The target is a pyridoxamine 5'-phosphate oxidase family protein from an unclassified Nocardioides, and the sequence shown may be one domain of it.

Target sequence: MSTDETTRLADMVKDIPIAMLTTHDANGQLVARPMSHQRVEDDVDLWFLTRRDAHLVAEIAADPRVGVTLTDSSTWVSLRGQAFVVDDHAKVEELWSKEAEAWLPEGPDSPEVALVRVRADGGEYWDAPGGRVLTAISFAKSKLTGSTTDLGDNATVDL

Starting binder, 87 residues: FYERLEAFARDNGYDPESARQLVEVLMRVARERGIENVDPRDPSFNARDLLTDEAIRAAYAYARENGISEDFVTGVTAFLYRVAREQ

Predicted starting complex, target first:
């Protein structure tokens, strides 16, 4: 995916405030929950704040492979990557917001707060501006011999 | 089970006895909720039965009260998730 397409994807993600984060539960099943992302980096890394005792914290510690999906009325995004609990208190303070405080009333200094980073390895998005033709774009950050289509058709990135 | 738990703790720089204590908290909470066969020595044991919201919260509370790091609780619960996936 070109730098222009990566920037467009990051902008699309920024405009969709709620994401579904998909993890693997104790039965090996895929489970997902809505989460508000706090920051989207230009290369589509996402940051979330959550409670340390939430199931997803143990789930990603056991298996970091995750999916992130975001959607609005004309845009659909499907990301895949790896999630990590990050021990960076300064980053927690940087990302702290009124929304975070409503969910995490103990404040940014509480040990009950967990910072989660998702490093997207690849994904797809579909865009149907004006409701006409669905355009599909794929990307991958690490690719040695992968096959990729960037024709705007529905495609999966080979990682 | 207990041999793997203690090995996991040692391999990650954690106290094996503290790992056992955390699992005992999880077992106690599960029993209080009416979950049978929470003893790892039981043939019908499944680690997923220890991973309820209430049990996990109790493990973090126990750790805070006893000077055990919350990273250690995360490690032990992740270990149990991996065991449950094998079962």
């Amino acid at each position: 995916m070109s730098t222009d397409e990566t920037t467009r994807l990051a902008d699309m993600v920024k405009d969709i405030p709620i994401a579904m984060l998909t993890t693997h539960d104790a039965n090996g099943q895929l489970v997902a929950r809505p989460m508000s992302h706090q920051r989207v980096e230009d290369d589509v890394d996402l940051w979330f704040l959550t409670r340390r005792d939430a199931h997803l914290v143990a789930e990603i510690a056991a298996d970091p492979r995750v999916g992130v999906t975001l959607t609005d009325s004309s845009t659909w995004v499907s990301l895949r990557g790896q999630a990590f609990v990050v021990d960076d208190h300064a980053k927690v303070e940087e990302l702290w917001s009124k929304e975070a405080e409503a969910w995490l009333p103990e404040g940014p200094d509480s040990p009950e707060v967990a910072l989660v980073r998702v490093r997207a390895d690849g994904g797809e998005y579909w865009d149907a501006p004006g409701g006409r033709v669905l355009t599909a774009i794929s990307f991958a950050k690490s690719k040695l011999t992968g096959s990729t289509t960037d024709l705007g058709d529905n495609a999966t990135v080979d990682l | 089970f207990y041999e793997r738990l203690e090995a996991f703790a040692r391999d990650n720089g954690y106290d094996p006895e503290s790992a056992r204590q955390l699992v005992e908290v999880l077992m106690r909470v599960a029993r209080e909720r009416g979950i049978e066969n929470v003893d790892p020595r039981d043939p019908s044991f499944n680690a997923r039965d220890l991973l309820t919201d209430e049990a996990i919260r109790a493990a973090y509370a126990y750790a805070r009260e006893n000077g055990i790091s919350e990273d250690f609780v995360t490690g032990v619960t992740a270990f149990l998730y991996r065991v449950a996936r094998e079962q």

Everything said here about structure and binding is computed; none of it has been measured.

The starting design is our current lead, and it keeps that place until a step is predicted to beat it. The first step is T77W. The thing to know about T77W is that it is predicted to weaken the interaction with the target. Thr77 sits on the binder's helix 4, where it makes only slight contact with the target's Ala58. The model cannot settle on a placement for Trp77, so there are no new contacts to read. A plausible reason is size: a large indole ring may be more than this spot beside a small alanine can take. The starting design stays the lead.

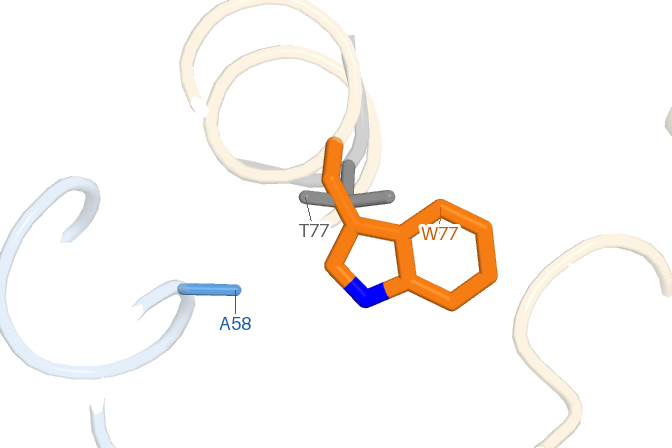
Close-up of T77W near the target's Ala58, with the old side chain in gray, the new one in orange and the target's residues in blue. Dashes in these pictures mark polar contacts in a single prediction; a bond that most other predictions lack is treated as absent in the text.

Next, again from the starting design, comes A78G. This substitution is predicted to be neutral for binding. Ala78, also on helix 4, rests its methyl group against the target's Ala61 and Ala62. Gly78 has no side chain, and only light contact remains with the target's Ala58, Ala61 and Ala62. Elsewhere, the binder's Arg82 picks up a hydrogen bond to the backbone of the target's Ala61, which may make up for the lost methyl. A tie does not displace the lead, so Ala78 stays.

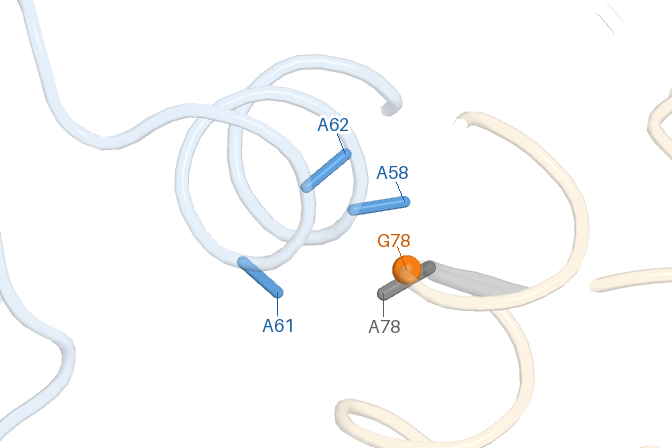
Close-up of A78G beside the target's Ala58, Ala61 and Ala62.

The third step pairs R48S with R57N. As a variant of the current lead, the double mutant is predicted to be a weaker binder of the target. Arg48, in a loop of the binder, hydrogen-bonds to the target's Asn27 and lies against it; Arg57, on helix 3, lies against the target's Asp53. Neither new side chain is placed with confidence. Both replacements are shorter and uncharged, so lost reach or lost charge may be to blame, but the pair cannot say which position matters more. Neither substitution is kept.

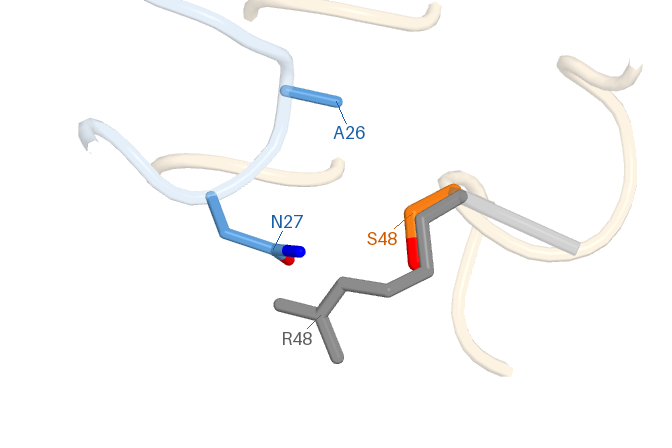
Close-up of R48S near the target's Ala26 and Asn27.

R57N returns in the next step, this time with R85M. The thing to know about this pair is that it, too, is predicted to weaken the interaction with the target. We have met Arg57 beside the target's Asp53. Arg85, near the end of helix 4, is busier: it hydrogen-bonds to the backbone of the target's His24 and Asp25, lies against Ala26, and forms a salt bridge with the target's Asp63. Methionine has no charge and cannot replace that salt bridge, which probably hurts. The model gives no reliable position for either new residue, and the lead is unchanged.

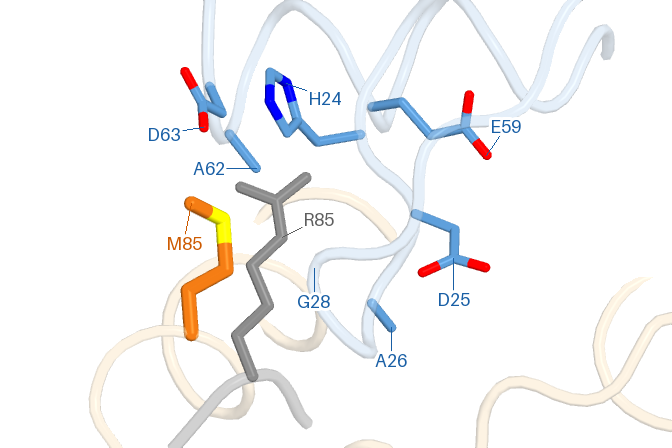
Close-up of R85M with the target's His24, Asp25, Ala26, Gly28, Glu59, Ala62 and Asp63.

Now I56E together with R85Y. The combination is predicted to be unfavorable for binding. Ile56, on helix 3, sits against the target's Asp53, and Arg85 holds the contacts just described. Glu56 would bring a negative charge towards an aspartate, and that repulsion is a reasonable suspect. Tyr85 also gives up the arginine's positive charge, so the blame cannot be divided. The variant's interface is not confidently modelled, and we go back to the starting design.

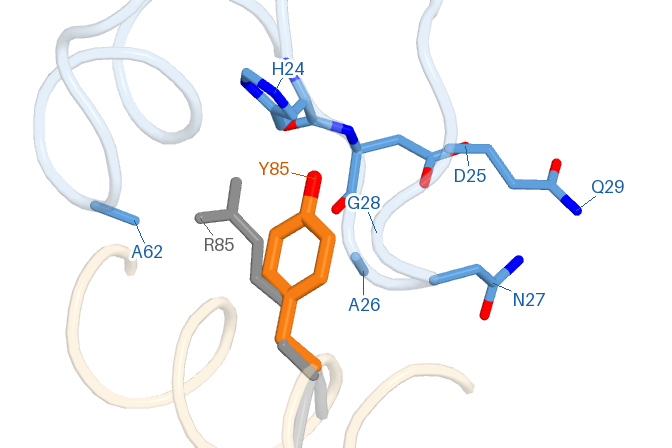
Close-up of R85Y, laid onto the earlier design's pose, with the target's His24, Asp25, Ala26, Asn27, Gly28, Gln29 and Ala62.

The following step visits the same stretch of helix 3 with I56L and R57H. As a variant of the current lead, this double mutant is predicted to be a stronger binder of the target. Leu56 now rests against the target's His55, where Ile56 had leaned on Asp53. His57 forms a hydrogen bond to the target's Asp53, where Arg57 had only lain against it. The binder's Arg82 also gains a hydrogen bond to the backbone of the target's Ala61. The new polar contact with Asp53 may help, though the two substitutions are never separated. Both are carried forward, and this is the new lead.

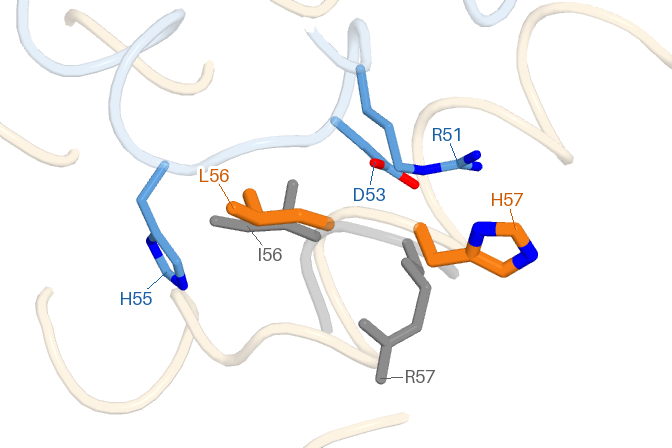
Close-up of R57H and I56L with the target's Arg51, Asp53 and His55.

On that lead we try E70Q, by itself. The thing to know about E70Q is that it is predicted to weaken the interaction with the target. Glu70, on helix 4, lies against the target's Arg52. Glutamine is almost the same size but carries no charge, so the likely loss is the attraction between a negative side chain and a positive one. Gln70 itself has no dependable placement. Glu70 stays.

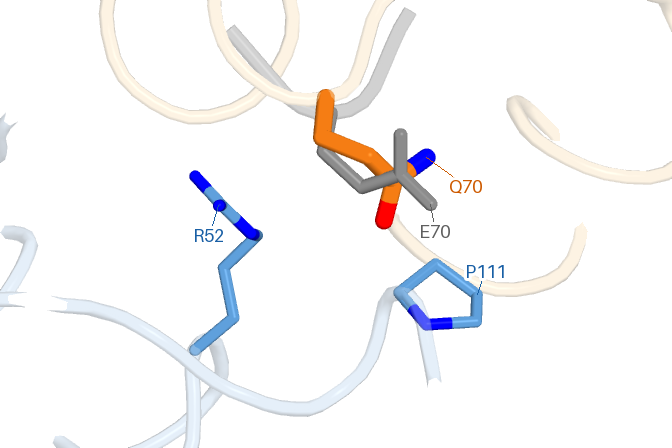
Close-up of E70Q with the target's Arg52 and Pro111.

The same position comes up again, in the pair Y60E and E70L. This pair is predicted to be highly unfavorable for binding. Tyr60, on helix 3, hydrogen-bonds to the backbone of the target's Arg52 and lies against both Arg52 and Asp53, while Glu70 lies against that same Arg52. The substitutions remove an aromatic ring at one position and a negative charge at the other, and either loss could matter. With both made at once and no confident model of the result, we cannot apportion the damage. The lead holds.

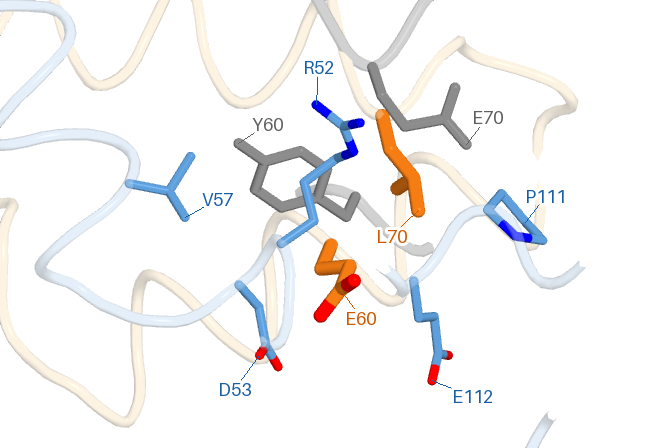
Close-up of Y60E and E70L with the target's Arg52, Asp53, Val57, Pro111 and Glu112.

Position 70 once more, now with E70D alone. As a variant of the current lead, E70D is predicted to be a stronger binder of the target. Asp70 still lies against the target's Arg52 and now forms a salt bridge with it. The shorter acid keeps the negative charge, and it seems to suit this arginine better. There are changes elsewhere too: the binder's Arg64 swaps its salt bridge with the target's Glu112 for a hydrogen bond to the backbone of Pro111, and the binder's Ala84 loosens its contact with the target's Ala26. E70D is carried forward and gives us a new lead.

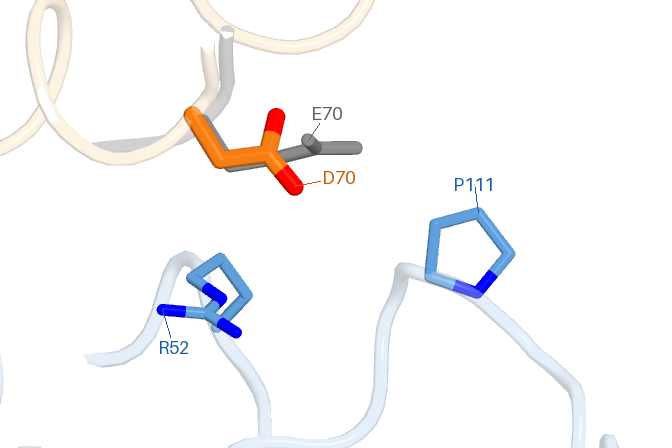
Close-up of E70D with the target's Arg52 and Pro111.

The next step changes two arginines on helix 4: R82W and R85H. The thing to know about this pair is that it is predicted to weaken the interaction with the target severely. In the lead, Arg82 rests against the target's Ala62. Arg85 hydrogen-bonds to the backbone of the target's Asp25 and pairs with Asp63 in a salt bridge, while its own backbone hydrogen-bonds to the backbone of Ala26. Histidine is shorter and less reliably charged, so it may not keep the link to Asp63. What Trp82 contributes is unclear, as neither residue is confidently placed. Both arginines stay.

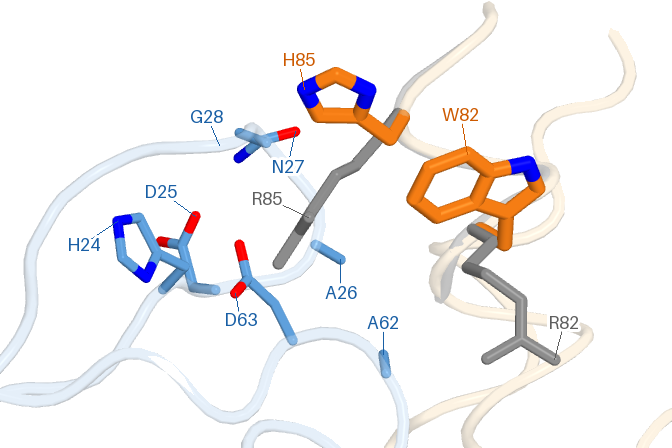
Close-up of R85H and R82W, laid onto the earlier design's pose, with the target's His24, Asp25, Ala26, Asn27, Gly28, Ala62 and Asp63.

Then R64I with A84M. This double substitution is predicted to be highly unfavorable for binding. Arg64, on helix 3, hydrogen-bonds to the backbone of the target's Pro111 and lies against that residue; Ala84, on helix 4, just reaches the target's Ala26. Isoleucine cannot form the hydrogen bond that Arg64's side chain makes, which is one likely cost. The larger Met84 may add another, but the pair leaves that open and the model offers no firm pose. The lead is unchanged.

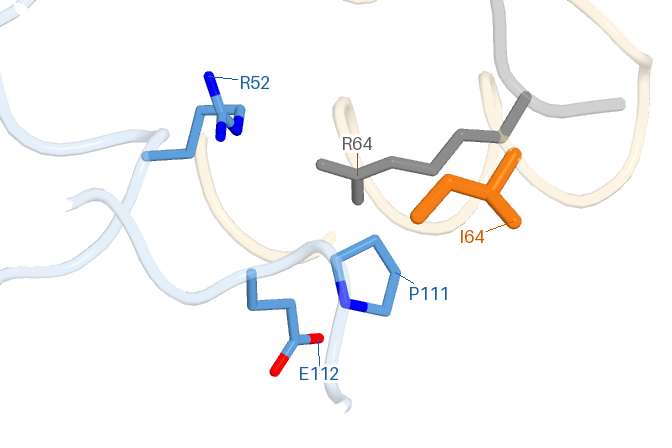
Close-up of R64I with the target's Arg52, Pro111 and Glu112.

L56K and R85N come together next. As a variant of the current lead, this one is predicted to be a much weaker binder of the target. Leu56 rests against the target's His55, and Arg85 makes its hydrogen bonds and its salt bridge with Asp63. Asn85 has no charge to offer that aspartate, a probable loss; Lys56 swaps a nonpolar side chain for a charged one, and its share is unknown. Neither newcomer is modelled with confidence, and neither is kept.

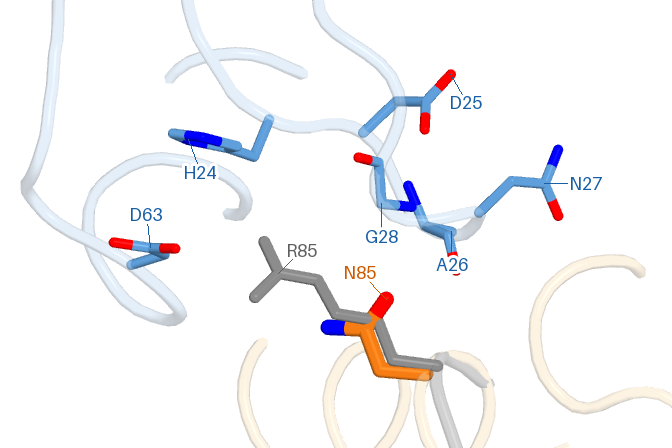
Close-up of R85N, laid onto the earlier design's pose, with the target's His24, Asp25, Ala26, Asn27, Gly28 and Asp63.

A single substitution follows, L51K. The thing to know about L51K is that it is predicted to weaken the interaction with the target greatly. Leu51 is in a loop, and its contact with the target's Ala26 and His55 is slight. So the contacts alone do not explain so large a drop. Putting a charge where a nonpolar side chain sat may be part of it, but Lys51 has no trustworthy position to check. Leu51 stays.

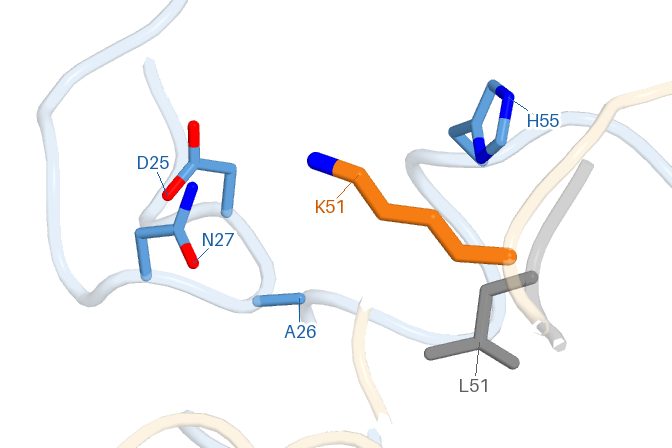
Close-up of L51K with the target's Asp25, Ala26, Asn27 and His55.

Next come P40I and T77L. The pair is predicted to be highly favorable for binding. Residue 40, in a loop, has no steady contact with the target before or after. Residue 77 does change: Thr77 only grazed the target's Ala58, and Leu77 lies firmly against it, a nonpolar side chain meeting a nonpolar one. Around them, the binder's Arg64 regains its salt bridge with the target's Glu112, Ala84 again rests on Ala26, and Arg85 reaches His24. Leu77 has the visible contact, but P40I was never tried apart from it, so the credit stays shared. Both go forward in a new lead.

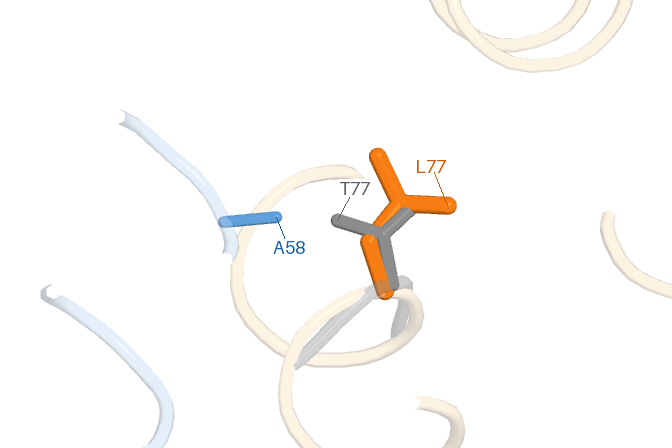
Close-up of T77L with the target's Ala58.

From there, T74D and A78S. As a variant of the current lead, this double mutant is predicted to be a much weaker binder of the target. Thr74, on helix 4, lightly touches the target's Val57 and Ala61, and Ala78 rests against Ala61 and Ala62. Asp74 would set a charge beside nonpolar side chains, which is a fair suspect, but Ser78 changes at the same time and the new pose is uncertain. Neither is kept.

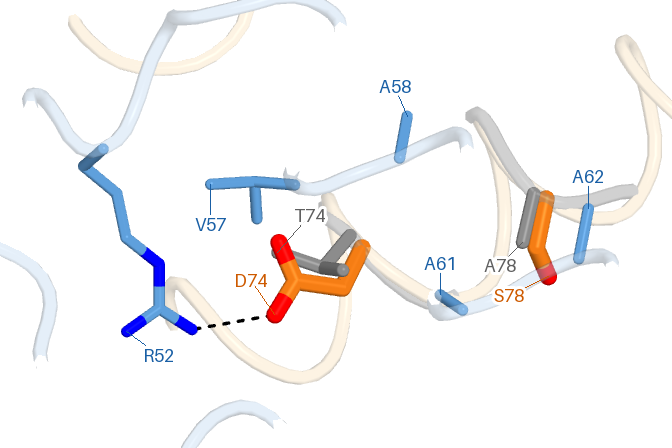
Close-up of A78S and T74D with the target's Arg52, Val57, Ala58, Ala61 and Ala62.

Our next step is Y60N with R82F. The thing to know about this pair is that it is predicted to weaken the interaction with the target by a wide margin. Tyr60 lies against the target's Arg52 and Asp53, and Arg82 against Ala62. Asn60 is smaller and has no aromatic ring, so it probably covers less of that surface; Phe82 gives up a positive charge. Again the effects are tangled and the model is unsure of both. The lead stands.

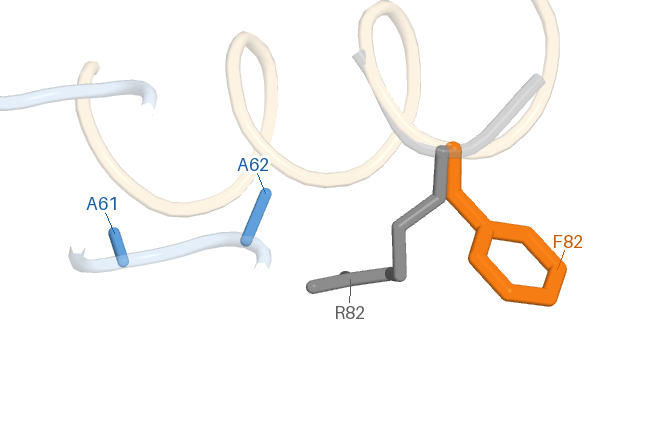
Close-up of R82F, laid onto the earlier design's pose, with the target's Ala61 and Ala62.

That was the last step, so the best design overall is the lead that came from P40I and T77L. It also carries I56L, R57H and E70D, and it is predicted to bind far better than the starting design, through an interface modelled with confidence.

Final binder: FYERLEAFARDNGYDPESARQLVEVLMRVARERGIENVDIRDPSFNARDLLTDEALHAAYAYARENGISDDFVTGVLAFLYRVAREQ

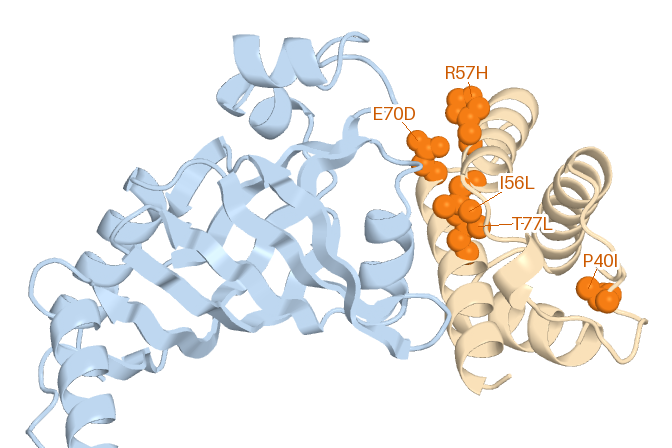
The whole final complex, with the target in pale blue, the binder in pale orange, and the side chains that differ from the start shown as orange spheres.

So what does this target want from a binder? The predictions favor a negative charge at position 70, facing the target's Arg52, and this is the clearest lesson: aspartate beats glutamate, and glutamine alone does worse. They favor keeping Arg85 by the target's His24, Asp25 and Ala26, since methionine, tyrosine, histidine and asparagine all came out behind, though always with a partner substitution. Tyr60, Arg64 and Arg82 look worth keeping on the same terms, each with that same doubt.

Along the stretch of alanines on the target, the predictions favor small or modest nonpolar side chains: leucine at 77, where tryptophan fails, and alanine at 78, where glycine does about as well. Leu51 should stay nonpolar, as lysine there is costly by itself. At 56 and 57, leucine and histidine work as a pair beside the target's His55 and Asp53, while acidic or basic replacements at 56 appear only in losing pairs. What to avoid, then, is removing the charges that face the target's charged residues, placing new charges against its nonpolar patches, and forcing bulk in beside its small alanines.